The target is hypoxanthine phosphoribosyltransferase from Rikenellaceae: MAENIERIKLLDRKFKTMIPADEIDKAVQRVADQLNERYEGKTPIFLGVLSGAFLFLSDLVRKTKFDCRLAFVKISSYEGTQSTGQVKQHLGIDFDIEGKDIIIVEDIVETGHSMNYLLDYLKERKPASISICTLFFKPEKFLYEYNIDYVAMPIGNEFIVGYGLDYNQIGRNLKDIYVLDED

The starting binder is a 122-residue nanobody: EVQLVESGGGLVQPGRSLTLSCAASGFTVSDYMVGWYRQAPGKQRELVALIHDNYTVYADSVKGRFTISRDNAKNSIYLQMNSLRPEDTALYYCAKFLQPDDDDLYDGKIYWGQGTQVTVSS

Modelled complex:
């Protein structure tokens, strides 16, 4: 029986089905089960990294069985001919995180540069713990040795969209994960 | 108490095959993301293959030639290396990703075995 592959076009590029929505849901449930065990009786802060993680975070927290808080961060670096040193902007951390359990939620960890920056920033605020939870992990691209505590799905070097991941801001709303299908 | 013991390395001719083994103790391999990395002299450690749940991931340079597998009864992982090339020469490490509930909060590290040397030369 042939695979059920759907092909779509986003802007100027073609994609095909890689991971259907029901497989994504099973993977998210497995991560939630691990979190439910680890954080039983605790009240961690889920720190969602905008924008790609929003669907993963939404589905993940609704599968948890512990009290939690939500916060969001968006790391932007302004790089131009006139950078005045305003390089870090963190949207949404209004909480004092000292002594708190933090769960960083990402859509994908590739090189690990942005996550390393976020880890250093959070460590300075003396949380009780920091865990990294990512939907996707590209181990071949990864340049660091810090632990990725929860990985729903490791993948290769594929360029993917859907379920929060985008191509030029488009495709985040797709229910399945699609991979670039270039000739 | 966690131990990863690699074996099966050696000197082989190009085009030949070799199987590496990693015996794990102190944890159940099926509960963790585990795999193989390698490091050639003067280079950074790089991924070879990884297994997590039902997913396997291979570095592009070894796809189609190497196969990772897991034997849960023996609590071991294996790397079948076929069509070996001189550029596969490296110290091969078994690796285990830590679970989040250990004492190492945000400096958690991938746990590495001692490595087994693979040398591919004529």
């Amino acid at each position: 029986m042939a695979e059920n592959i759907e092909r779509i076009k986003l802007l100027d590029r073609k994609f095909k089905t890689m991971i259907p929505a029901d497989e994504i849901d099973k993977a998210v449930q497995r991560v939630a089960d691990q979190l439910n065990e680890r954080y039983e009786g605790k009240t961690p802060i889920f720190l969602g990294v905008l924008s790609g993680a929003f669907l993963f975070l939404s589905d993940l927290v609704r599968k948890t069985k512990f009290d939690c808080r939500l916060a969001f961060v968006k790391i932007s670096s302004y790089e131009g001919t006139q950078s005045t040193g305003q390089v870090k902007q963190h949207l949404g951390i209004d909480f004092d995180i000292e002594g708190k359990d933090i769960i960083i939620v990402e859509d994908i960890v590739e090189t690990g540069h942005s996550m390393n920056y976020l880890l250093d920033y959070l460590k300075e605020r003396k949380p009780a713990s920091i865990s990294i939870c990512t939907l996707f992990f590209k181990p071949e691209k990864f340049l660091y040795e810090y632990n990725i505590d929860y990985v729903a799905m490791p993948i290769g070097n594929e360029f993917i969209v859907g379920y929060g991941l985008d191509y030029n801001q488009i495709g985040r709303n797709l229910k399945d994960i699609y991979v670039l299908d270039e000739d | 108490e966690v131990q990863l013991v690699e074996s099966g390395g050696g000197l082989v001719q190009p085009g030949r095959s070799l199987t590496l083994s990693c015996a794990a103790s102190g944890f159940t391999v099926s509960d963790y993301m585990v795999g193989w990395y390698r490091q050639a002299p003067g280079k950074q450690r790089e991924l070879v293959a990884l297994i997590h749940d039902n997913y396997t991931v291979y570095a592009d340079s070894v796809k189609g030639r190497f196969t990772i597998s897991r034997d849960n009864a023996k609590n071991s992982i294996y790397l079948q290396m076929n069509s070996l090339r001189p550029e596969d020469t490296a110290l091969y490490y078994c690796a285990k990703f830590l679970q989040p509930d250990d004492d190492d909060l945000y400096d958690g590290k991938i746990y590495w075995g001692q490595g087994t040397q693979v040398t591919v030369s004529s």

The nanobody's CDR2 loop lies against target Glu23, Arg30 and the stretch from Val151 to Ile155. Its framework meets target Pro139, Glu140 and Glu145, while CDR3 reaches target Lys123, Phe137 and Asn147. Both chains are numbered sequentially, without an antibody scheme, and residues not marked as the target's are the binder's. All structures and binding outcomes here are computed, and none is measured.

## Position 108

Would Gly108Pro, at a CDR3 glycine whose backbone hydrogen-bonds to that of target Asn147, hurt the binder's grip?

Yes, it is predicted to weaken binding, so the starting design remains the current lead. The mutant cannot be placed reliably. Proline lacks an amide hydrogen and restricts the backbone, which may disrupt that pairing.

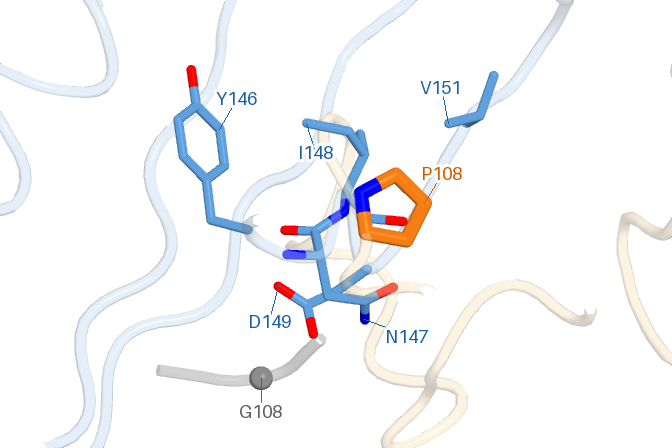
Gly108Pro is laid onto the earlier pose near target Tyr146, Asn147 and Ile148, with the old residue gray, the new orange and the target blue. Throughout, dashed lines are the polar contacts of just the one model drawn; a bond that most other predictions lack is treated as absent in the text.

## Positions 53, 55 and 98

Asp53 forms a salt bridge with target Arg30, Tyr55 hydrogen-bonds to target Glu23, and Leu98 rests on target Asn147. Does Asp53Phe/Tyr55Arg/Leu98Asn make this a better binder?

Yes, the prediction says it does, and it becomes the current lead. Phe53 lies against target Arg30, and Asn98 retains a backbone bond to target Asn147. Arg55 keeps tyrosine's packing against target Met153 and Pro154, adding a salt bridge to target Glu23 and a hydrogen bond to the target's Pro154 backbone. These bonds plausibly help, though no replacement is tested alone.

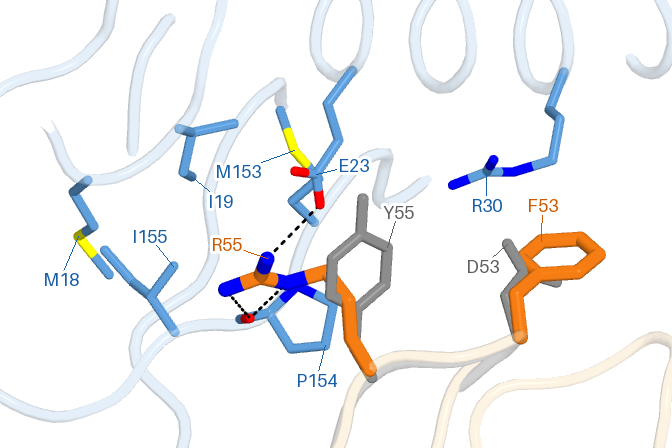
Tyr55Arg and Asp53Phe appear with target Glu23, Arg30, Met153 and Pro154.

## Positions 55 and 110

Arg55 pairs with target Glu23, and Ile110 in CDR3 leans on target Glu145. Is the Arg55Asp/Ile110Tyr mutant a stronger binder?

No, it is modelled as weaker and is dropped. The nanobody docks differently, with Asp55 grazing target His113 and Tyr117, and Tyr110 against target Arg13. Repulsion between aspartate and target Glu23 could disfavor the earlier pose, as could tyrosine's bulk.

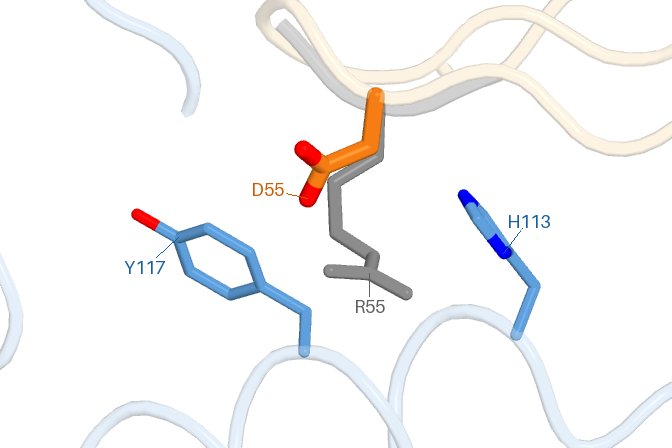
Arg55Asp is shown near target His113 and Tyr117, with the old binder laid onto the new pose.

## Position 102

Would Asp102Ser, at a CDR3 residue salt-bridged to target Arg38 and Lys42, hurt the binder's grip?

No, it is expected to improve it, and the replacement is kept. Serine only brushes those residues, so the contacts do not explain the gain.

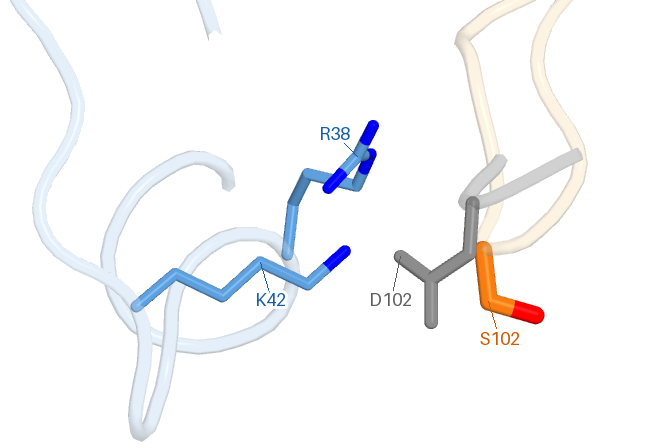
Asp102Ser is shown beside target Arg38 and Lys42.

## Position 106

Does Tyr106Trp, which enlarges a CDR3 ring resting on target Lys123, make this a better binder?

No, predicted binding is about the same, and tyrosine stays. Tryptophan additionally reaches target Ala128, Ser129 and Ile130, but the wider contact apparently brings no net benefit.

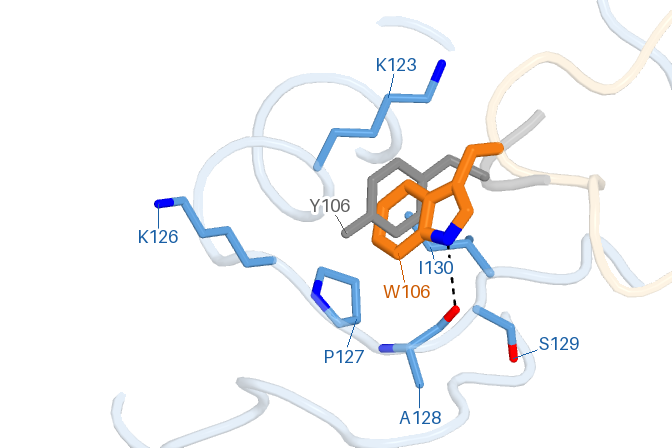
Tyr106Trp appears with target Lys123, Ala128, Ser129 and Ile130.

## Positions 104 and 105

In CDR3, Asp104 has no consistent partner and Leu105 only grazes target Ile130. Is the Asp104Phe/Leu105Ala mutant a stronger binder?

Yes, it is computed to be stronger and becomes the current lead. Phe104 skims target Arg38, Ser129 and Asp149, Ala105 makes no lasting contact, and Pro100 leaves target Asp149. Such sparse contacts leave the gain unexplained.

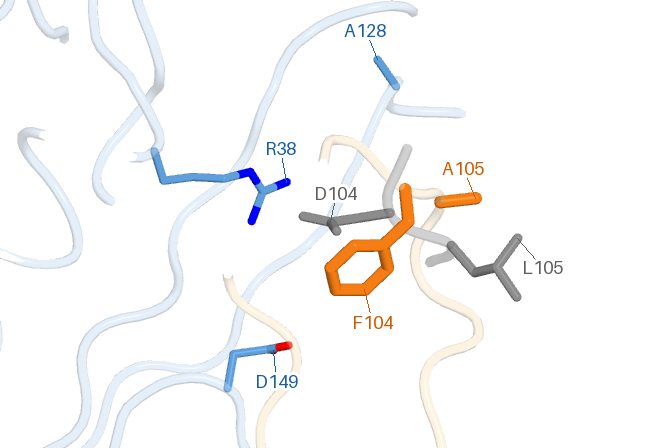
Asp104Phe and Leu105Ala appear with target Arg38, Ala128 and Asp149.

## Positions 55 and 109

Arg55 bonds to target Glu23 and Pro154, while Lys109 in CDR3 lightly touches target Glu145 and Asn147. Would Arg55Leu/Lys109His hurt the binder's grip?

Yes, predicted binding weakens greatly, and neither replacement is kept. Leu55 contacts only target Met153, and His109 grazes target Asn147. Losing arginine's polar bonds is a likely cause, though histidine may contribute.

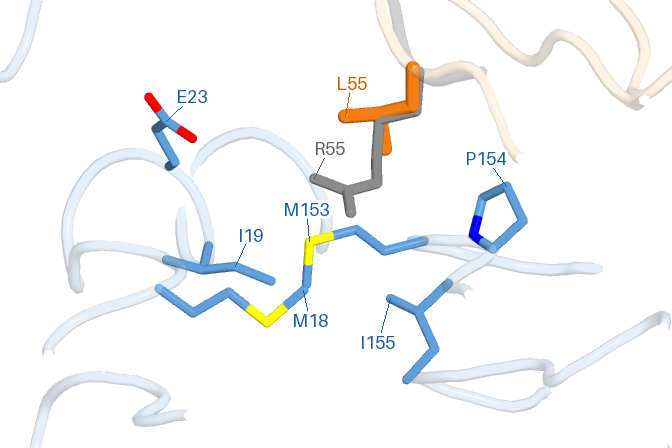
Arg55Leu is shown with target Glu23, Met153 and Pro154.

## Position 99

Does Gln99Asp, at a CDR3 residue just brushing target Asn147 and Asp149, make this a better binder?

Yes, a far better one by prediction, and it becomes the current lead. The Asp99 backbone hydrogen-bonds to target Asn147. Asn98 now rests on that same residue and bonds to the target's Ile148 backbone. Leu50 replaces Met33 against target Pro154, while Asp60 loses its bonds to target Glu140 and Asn157. Since aspartate forms no salt bridge with the target, it may work by reshaping the loop.

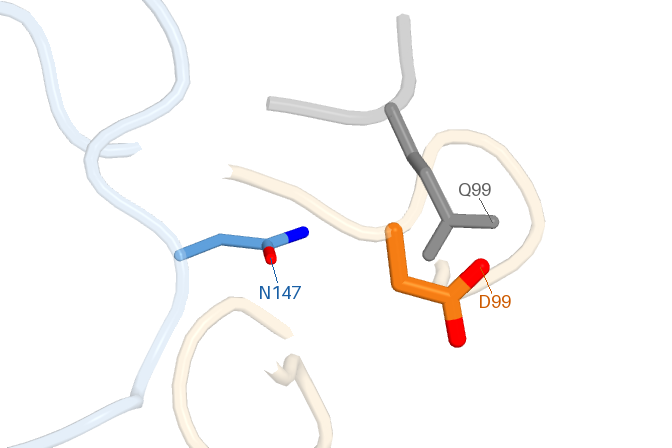
Gln99Asp is shown at target Asn147, with the old binder laid onto the new pose.

## Position 110

Is the Ile110Thr mutant, which alters a side chain lying against target Glu145, a stronger binder?

No, it is modelled as far weaker, so isoleucine stays. The pose shifts and Thr110 finds no stable partner. Target Glu145 also loses its backbone bond with Lys109 and its contact with Trp112. Isoleucine's nonpolar shape probably helps seat this whole segment.

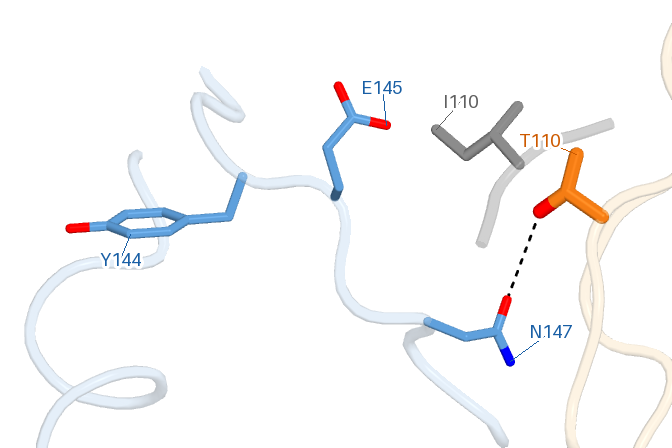
Ile110Thr appears with target Tyr144, Glu145 and Asn147.

## Positions 54, 97 and 106

Asn54 in CDR2 grazes target Arg30. In CDR3, Phe97 nestles against target Phe137 and Phe142, and Tyr106 against target Leu119, Lys123 and Ile130. Would Asn54Ala/Phe97Leu/Tyr106Trp hurt the binder's grip?

Yes, it is predicted to weaken binding sharply and is discarded. In a shifted pose, Ala54 and Leu97 hold nothing, Trp106 skims target Phe159, and His52, Arg55 and Asn98 lose packing. Tryptophan makes little difference in an earlier lead, which casts suspicion on losing the Phe97 ring, but the causes cannot be separated.

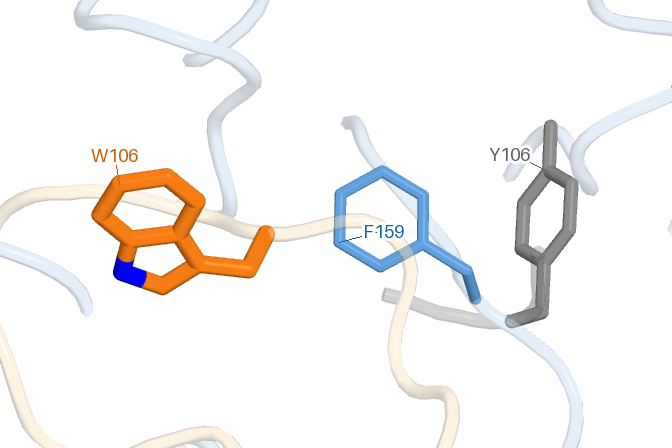
Tyr106Trp is shown near target Phe159, with the old binder laid onto the new pose.

## Positions 99, 103 and 104

The backbones of Asp99 and Asp103 bond to target Asn147 and Ile130 respectively, and Phe104 covers target Pro127 through Ile130. Does Asp99Gly/Asp103Thr/Phe104Asn make this a better binder?

No, it is predicted to be worse, and the current lead stands. Both backbone bonds survive, Thr103 and Asn104 touch target Ser129, and Asn104 bonds to the target's Ile130 backbone. Amid other rearrangements, Asn98 releases target Ile148 and Tyr106 leaves target Leu119. The new contacts may not make up for these losses and the missing ring.

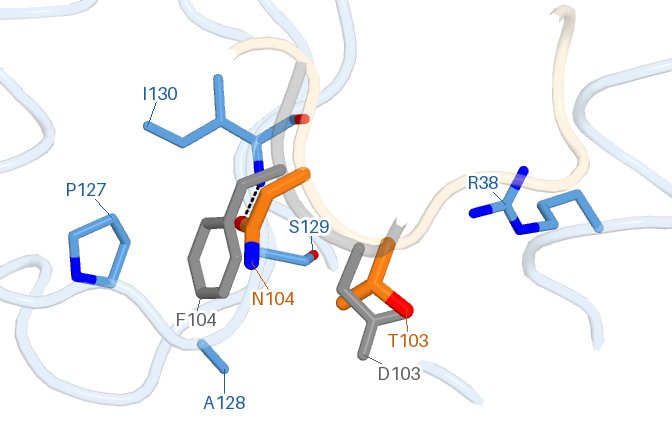
Phe104Asn and Asp103Thr appear with target Arg38 and Pro127 through Ile130.

## Position 102 again

Is the Ser102Gly mutant, which removes a serine lightly touching target Asn147, a stronger binder?

No, it is computed to be weaker, so serine stays. Gly102 has no consistent contact, and Trp112 comes away from target Glu145. Glycine may leave the loop too flexible.

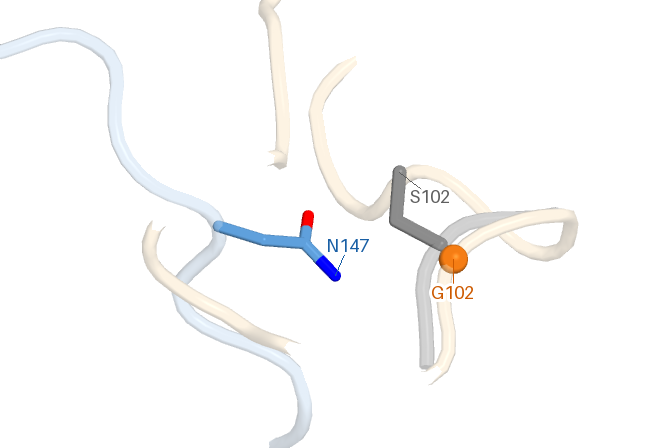
Ser102Gly is shown with target Asn147.

## Positions 53 and 59

In CDR2, Phe53 rests on target Arg30 and Ala59 just reaches target Glu140. Would Phe53Thr/Ala59Tyr hurt the binder's grip?

Yes, a large loss is predicted, and the pair is dropped. No dependable pose emerges, so lost packing at 53 and crowding at 59 are only guesses.

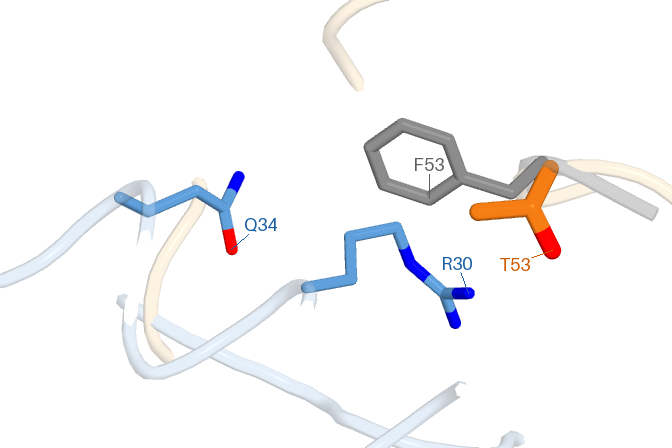
Phe53Thr is laid onto the earlier pose beside target Arg30 and Gln34.

## Position 31

Does Asp31Glu, at a CDR1 residue with no stable target contact, make this a better binder?

No, predicted binding is essentially unchanged, and aspartate stays. Glutamate keeps the charge and also finds no partner, which probably explains the result.

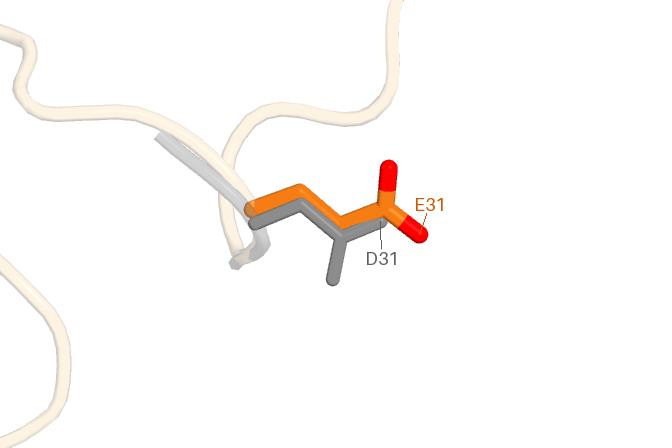
Asp31Glu is shown with no target residue close enough to draw.

## Positions 53, 102 and 110

Phe53 lies on target Arg30, Ser102 brushes target Asn147, and Ile110 meets target Glu145. Is the Phe53Val/Ser102Ile/Ile110Met mutant a stronger binder?

No, it is expected to be far weaker and is set aside. Its pose is too uncertain to interpret. The loss fits the earlier sensitivity at position 110, but any of the replacements could contribute.

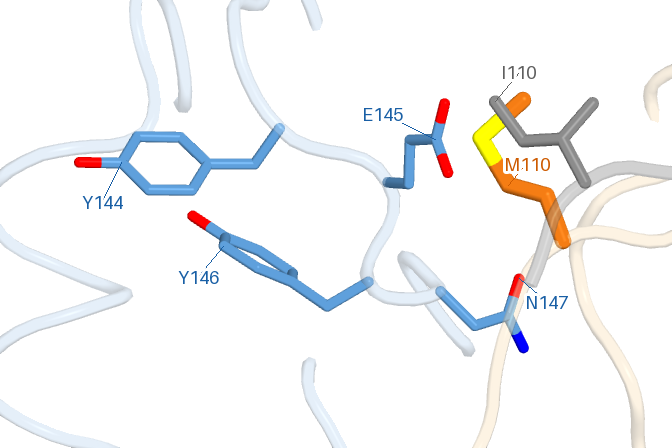
Ile110Met appears with target Tyr144 through Asn147.

## The resulting design

The best design, predicted to bind far better than the start, carries Asp53Phe/Tyr55Arg/Leu98Asn/Gln99Asp/Asp102Ser/Asp104Phe/Leu105Ala: EVQLVESGGGLVQPGRSLTLSCAASGFTVSDYMVGWYRQAPGKQRELVALIHFNRTVYADSVKGRFTISRDNAKNSIYLQMNSLRPEDTALYYCAKFNDPDSDFAYDGKIYWGQGTQVTVSS

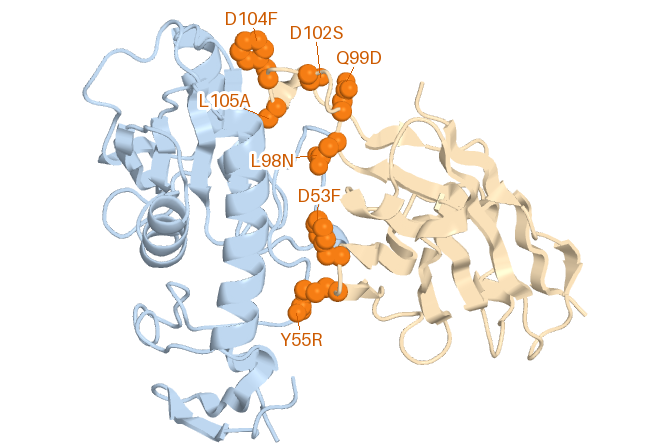
The final complex shows the target in pale blue and the binder in pale orange, with side chains that differ from the start as orange spheres.

## What does this target want from a binder?

In CDR2, the predictions favor a long, positive Arg55 facing target Glu23 and an aromatic Phe53 against target Arg30, though neither is tested alone. Leu50, His52 and Val57, never varied, complete the patch around target Pro154.

In CDR3, they favor backbone hydrogen bonds to target Ile130, Glu145 and Asn147, including those from the small Ala105. Single replacements support aspartate over glutamine at 99, serine over aspartate or glycine at 102, and nonpolar isoleucine over threonine at 110. Combined replacements suggest keeping rings at 97, against target Phe137 and Phe142, and at 104, over target Pro127 through Ile130.

The predictions disfavor proline at 108, along with mutants carrying an acidic or purely aliphatic residue at 55. Extra contact does not guarantee a predicted gain, as Trp106 shows, and a salt bridge is not always worth keeping, as Asp102 shows.